# A nanobody against a DUF2007 domain, swap by swap

Our target is a DUF2007 domain-containing protein from Verrucomicrobiota.

Target sequence: MKLFYTGPAVNAEMLLMMLEKHGIVGTQEFVDPSLPDDGDLNRETKVLVPEKEYERAHQLFYGEKEGEL

Starting nanobody, numbered sequentially along its chain: EVQLVESGGGLVQPGGSLTLSCAASGSTIIFDGMAWYRQAPGKKRELVAGIMRGVGGAFMDSVKGRFTISRDNAKNSVYLQMNSLRAEDTAVYYCAALVWSGPESYAYWGQGTLVTVSS

This is the structural model for those sequences.
Amino acid sequence: MKLFYTGPAVNAEMLLMMLEKHGIVGTQEFVDPSLPDDGDLNRETKVLVPEKEYERAHQLFYGEKEGEL
Amino acid sequence: EVQLVESGGGLVQPGGSLTLSCAASGSTIIFDGMAWYRQAPGKKRELVAGIMRGVGGAFMDSVKGRFTISRDNAKNSVYLQMNSLRAEDTAVYYCAALVWSGPESYAYWGQGTLVTVSS
């Protein structure tokens, strides 16, 4: 697993859902795991992806794009 | 200033349908994605559905096949079509506009719209 993204938990959860839609099984973990999970969606969160999927995930979220639709 | 306004909530019987809308105003920010969350009494807010630029919608398992998500770029709006509603879908539904492609990641949240599924 390779670090792909760090940011608020709300963004991490969305990224994980979209990764799963594209057949990429990612994981998330809090930047500070010593704090209890209180459901705070602003909490800093890491998203990790398999090393072999990293380039595909990166192109999906950061590659050149036209608008939606 | 970005404002997100949800609408379309209400009381509906089991098996019924509702369309939720999320309209963004007051900004030229281009969002990377938009998501619907929901929060039932006594529970944590949970991700229901999302839509991303250049990609179609994605959904939590319990709503797949019942909910669809779409966007109207001309109206700067996202819609959640909810069909075959069940009592467990009762919640306040929130939209979030998400940014992750810039130097900072953040989200904007709406105020929520109540959906009640009851006989």
């Amino acid at each position: 697993m390779k670090l792909f993204y760090t940011g608020p938990a709300v963004n991490a959860e969305m990224l994980l859902m979209m990764l799963e839609k594209h057949g990429i099984v990612g994981t998330q973990e809090f930047v500070d795991p010593s704090l209890p999970d209180d459901g705070d969606l602003n909490r800093e969160t890491k998203v990790l992806v398999p090393e072999k999927e990293y380039e595909r995930a990166h192109q999906l979220f950061y590659g050149e794009k036209e608008g939606e639709l | 200033e970005v404002q997100l306004v949800e609408s379309g909530g209400g009381l509906v019987q089991p098996g019924g349908s509702l369309t939720l809308s999320c309209a963004a105003s007051g900004s030229t920010i281009i969002f990377d994605g938009m998501a619907w969350y929901r929060q039932a009494p006594g529970k944590k807010r949970e991700l229901v559905a999302g839509i991303m630029r250049g990609v179609g919608g994605a959904f939590m398992d319990s709503v797949k096949g019942r909910f669809t998500i779409s966007r109207d770029n001309a109206k700067n709006s996202v819609y959640l079509q909810m069909n075959s509603l069940r009592a467990e879908d009762t919640a306040v539904y929130y939209c979030a506009a998400l940014v992750w492609s810039g130097p900072e990641s953040y989200a904007y949240w709406g105020q929520g719209t109540l959906v009640t599924v009851s006989s």

Every structure and binding effect here comes from computation, not measurement.

## CDR3 and the neighbouring loops

We begin with S105L in the binder's CDR3, which, compared with the starting design, produces far looser predicted binding. The serine rests against target Y5 and hydrogen-bonds to it. With leucine, the complex cannot be modelled reliably, so we can only infer that the missing hydroxyl or the added bulk is responsible.

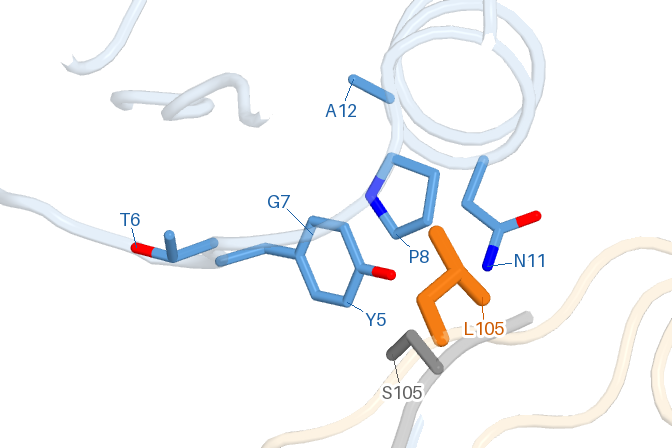
S105L is laid onto the earlier pose near target Y5, P8 and N11, with the old side chain gray, the new one orange and target residues blue. Each close-up shows one of several predicted models, with close polar atoms joined by dashes; only those that persist from model to model count as bonds in the text.

The I51N variant, in CDR2, is predicted to be a weaker binder than the start. Either side chain only grazes target M14 and M18, and asparagine also brushes L69. The cost may be indirect, since the backbone of binder G56 loses its hydrogen bond to target K21.

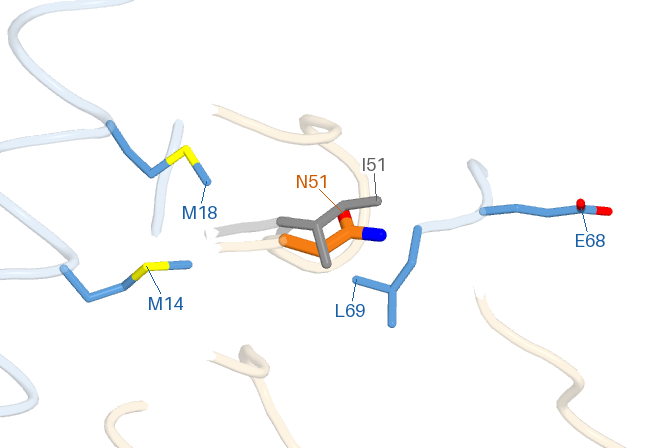
I51N is shown with target M14, M18, E68 and L69.

Swapped together into the starting design, D32Y and L98I boost predicted binding. Position 32, in CDR1, has no lasting contact before or after. In CDR3, L98 lies against target M14, whereas I98 also reaches V10 and N11. Isoleucine branches closer to the backbone and may fit this helix better, but contacts shift elsewhere too, and this step cannot separate the swaps. We carry both forward as the best design so far.

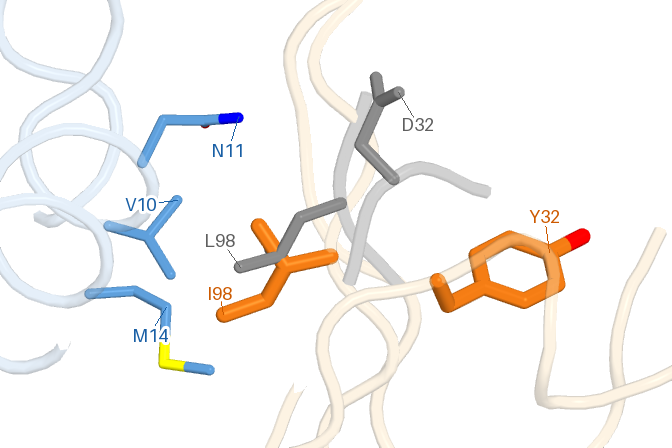
L98I and D32Y are shown with target V10, N11 and M14.

For G54N with W100L, the prediction is far worse than for our new best. Binder G54 makes a backbone-to-backbone hydrogen bond with target L69, while asparagine finds no stable contact. W100 spreads across target Y5, N11, M14, L15 and F61. Leucine gives up the last three, though it meets L69 and its backbone bonds to Y62. Either swap could be costly, and we keep neither.

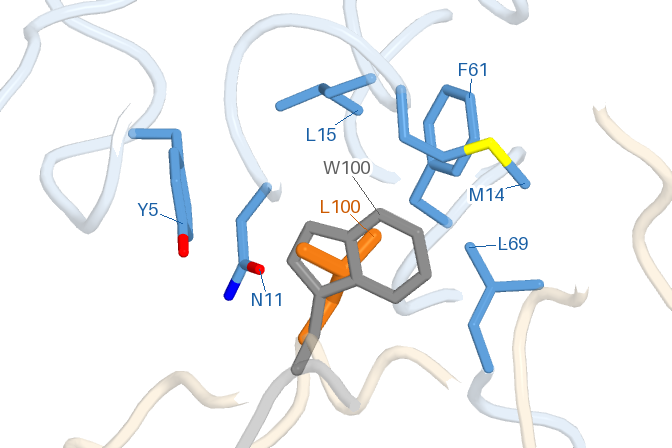
W100L is shown with target Y5, N11, M14, L15, F61 and L69.

## Around the target's methionines and K21

With G50F in the best design so far, predicted binding falls sharply. This CDR2 glycine sits just within reach of target M14, M17 and M18. The variant yields no dependable structure, plausibly because a phenyl ring has no room there.

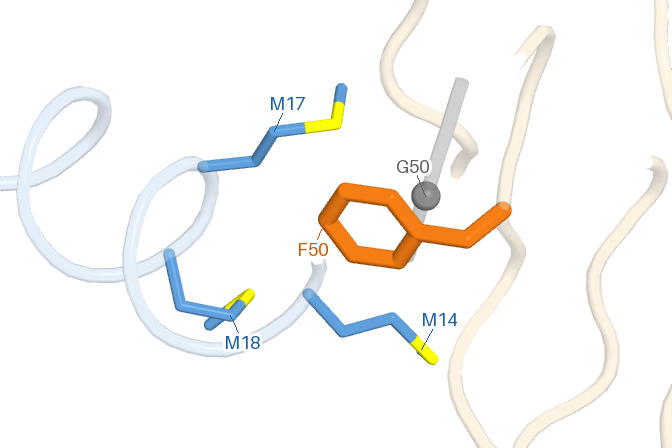
G50F is shown with target M14, M17 and M18.

G57A, compared with the same design, produces much looser predicted binding. Glycine only skims target K21, and alanine gains a backbone hydrogen bond to it. But binder V55 and G56 lose theirs, and V55 turns to target M18, H22 and F61. A single methyl group seems enough to rearrange this loop.

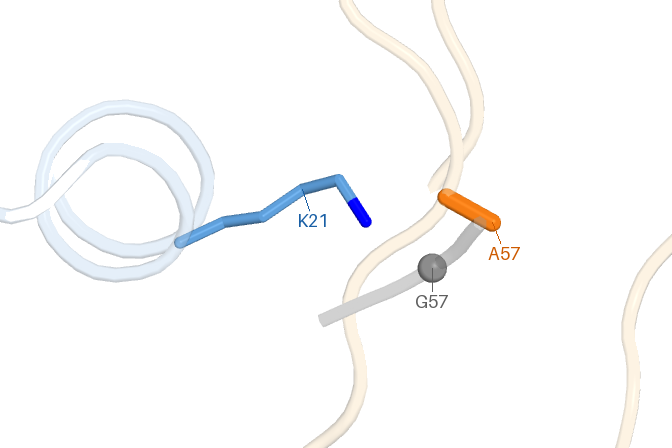
G57A is shown beside target K21.

## The CDR loops, from V10 to the target's tail

The Y106P variant is predicted to bind about as well as the best design so far. Tyrosine only brushes target N11, and proline only brushes V10 and N42, so there is probably little to lose at this CDR3 position. We keep the tyrosine.

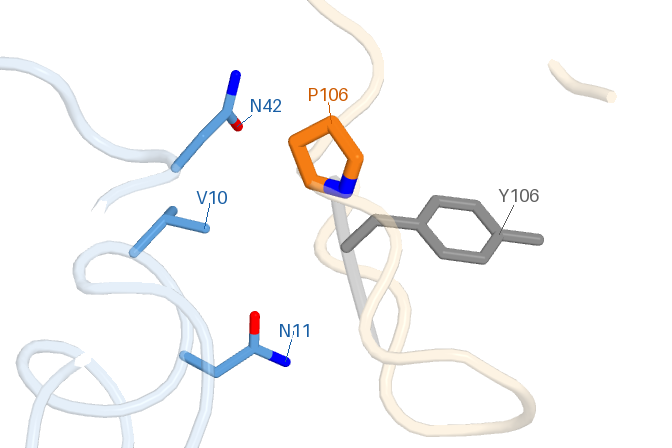
Y106P is shown with target V10, N11 and N42.

Swapped in together, M52I and I98L severely impair predicted binding. Binder M52 lies against target M18 and L69, and isoleucine adds M14 and F61. Meanwhile, restoring leucine at 98 gives up target V10 and N11, and binder G56 loses its bond to K21. That fits a useful role for I98, although the swap at 52 may share the blame.

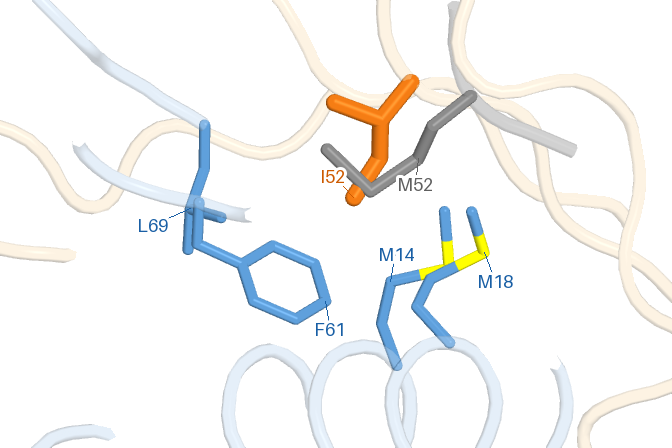
M52I is shown with target M14, M18, F61 and L69.

Now take W100L alone: the predicted verdict is far worse than the best design so far. Leucine holds on to target N11 and F61 but loses Y5, M14 and L15. It appears too small to cover the surface that tryptophan's flat rings span.

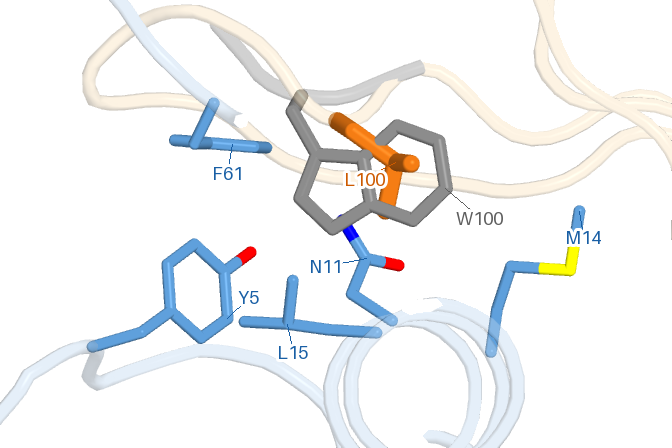
W100L is shown with target Y5, N11, M14, L15 and F61.

With W100M in place instead, predicted binding also falls steeply. Flexible methionine retains target N11, M14, L15 and F61, missing only Y5. So being hydrophobic seems insufficient here, and the site may prefer a rigid aromatic ring.

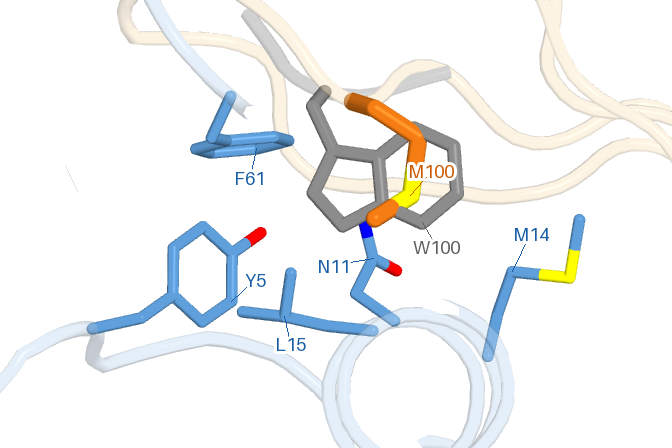
W100M is shown with target Y5, N11, M14, L15 and F61.

Our next step, G54Y with Y106L, produces far looser predicted binding than the best design so far. Tyrosine at 54 trades the backbone bond with target L69 for contact with E68, and leucine at 106 loses a faint touch on N11. Binder G57 now bonds to target K21 in place of V55 and G56. Since 106 tolerates proline, a disturbed CDR2 is the likelier cause, though it is not isolated.

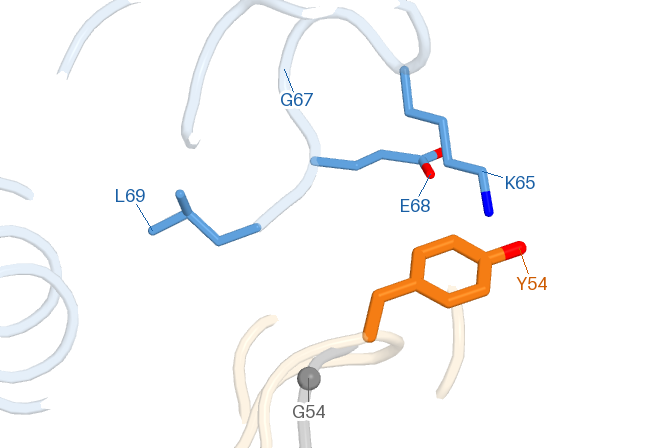
G54Y is shown with target K65, G67, E68 and L69.

The G33I variant, set against the best design so far, is a much weaker binder by prediction. This CDR1 glycine lightly touches target M14. With isoleucine, no trustworthy binding arrangement emerges, perhaps because a branched side chain crowds the interface or distorts the loop.

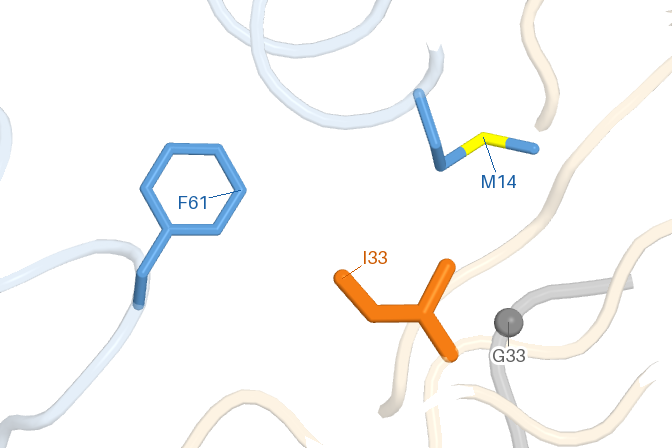
G33I is shown with target M14 and F61.

Swapped into CDR3 of the best design so far, V99Y and A107Y impair predicted binding. Position 99 keeps its backbone hydrogen bond to target N11. Where A107 meets only target V10, tyrosine adds P8 and N42, including a hydrogen bond to N42. Framework K44 does lose touch with target G39, but the contacts do not really explain the decline.

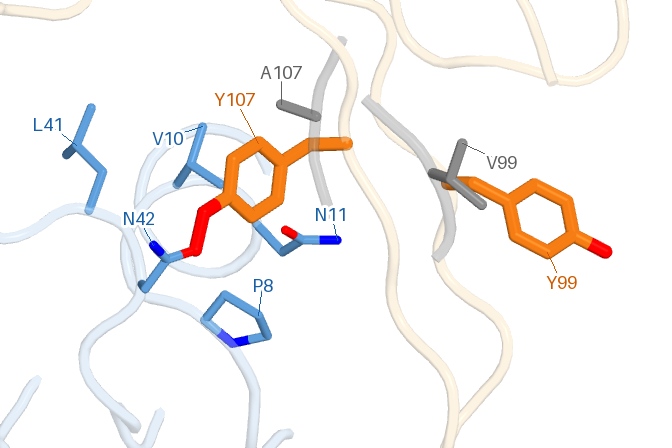
A107Y and V99Y are shown with target P8, V10, N11, L41 and N42.

For W100Y, the predicted verdict is better than the best design so far. Tyrosine still lies against target Y5, N11 and F61. It gives up tryptophan's packing with M14 and L15, but hydrogen-bonds to the backbone of N11 and L15. Elsewhere, binder R53 gains a salt bridge with target E68. The likely advantage is an aromatic ring that also offers a well-placed hydroxyl. We carry Y100 forward.

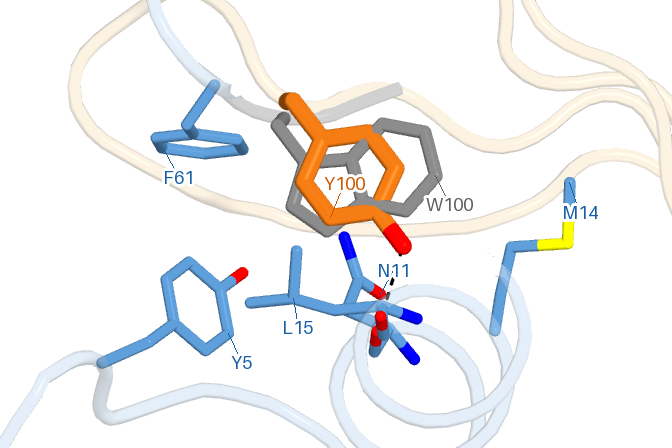
W100Y is shown with target Y5, N11, M14, L15 and F61.

## The CDR2 glycines and their surroundings

With G54R and V55G in this new best design, predicted binding falls. Arginine leans on target E68 but lacks the backbone bond to L69, and position 55 loses its backbone bond to K21. Binder R53 also loses its salt bridge with target E68, so the new arginine may be displacing its neighbour. We cannot divide the cost between the swaps.

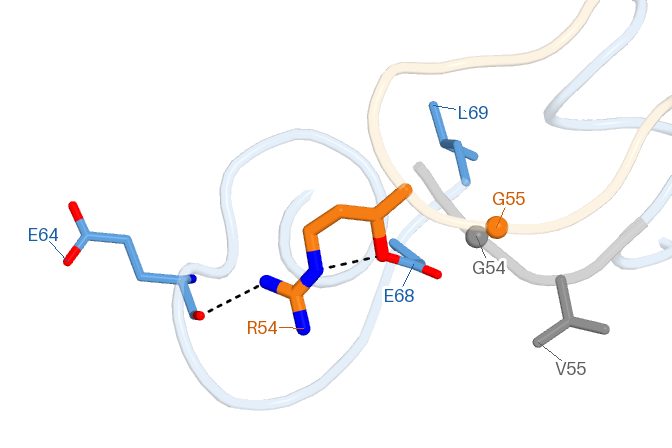
G54R and V55G are shown with target E64, E68 and L69.

I51Y with G54I, compared with the best design so far, produces far looser predicted binding. Beforehand, binder I51 grazes target M14 and M18, and G54 bonds to L69. Afterwards, there is no reliable complex to inspect. Extra bulk at either site might deform CDR2.

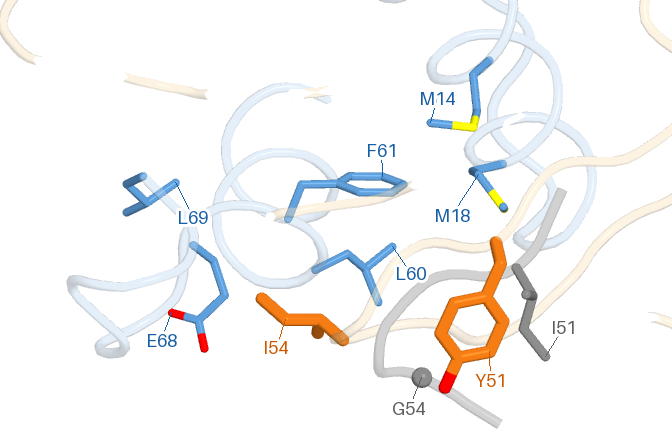
G54I and I51Y are shown with target M14, M18, F61, E68 and L69.

The variant with G57F and Y100N is predicted to be a far weaker binder than the best design so far. It puts a large ring beside target K21 and removes the one lying against Y5, N11 and F61. Its placement on the target is uncertain, but earlier steps suggest that both positions are sensitive.

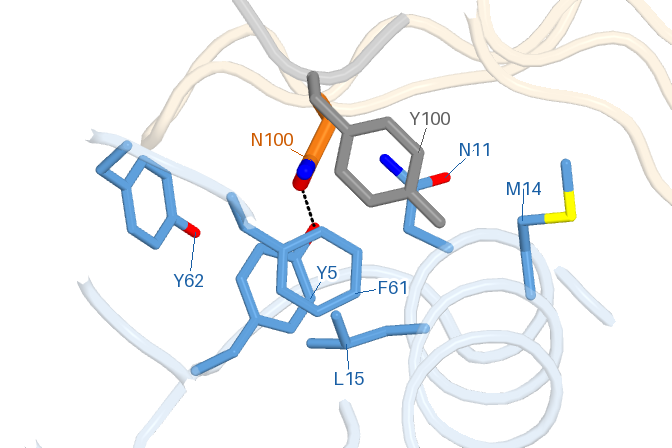
Y100N is shown with target Y5, N11, M14, L15, F61 and Y62.

## The whole interface

The best design overall carries D32Y, L98I and W100Y. It is predicted to bind better than the start, and its interface is modelled with confidence.

Final sequence: EVQLVESGGGLVQPGGSLTLSCAASGSTIIFYGMAWYRQAPGKKRELVAGIMRGVGGAFMDSVKGRFTISRDNAKNSVYLQMNSLRAEDTAVYYCAAIVYSGPESYAYWGQGTLVTVSS

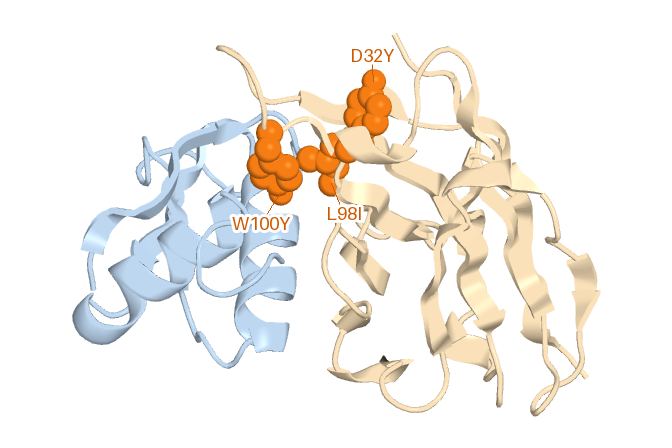
The final complex has the target in pale blue and the binder in pale orange, with side chains that differ from the start as orange spheres.

So what does this target want? In CDR3, the predictions favor an aromatic residue at 100, with tyrosine the best of those tried, and a small polar serine at 105 beside target Y5. They also favor designs with isoleucine at 98 against target V10, N11 and M14, although that swap is never tested alone.

The framework contributes too. Binder Y37 and W109 cover target V10 and L41, binder L47 meets E13 and M17, and binder K44 pairs with D37. No step tests alternatives there.

In CDR2, the predictions favor keeping M52 against the target's methionines and preserving the loop shape that lets the backbone bond to target K21 and L69. They argue against bulk at glycines 33 and 50, against even alanine at 57, and probably against replacing G54, which is only ever changed alongside another residue. Above all, they favor keeping the ring at 100 and the existing backbone hydrogen bonds over simply adding contacts.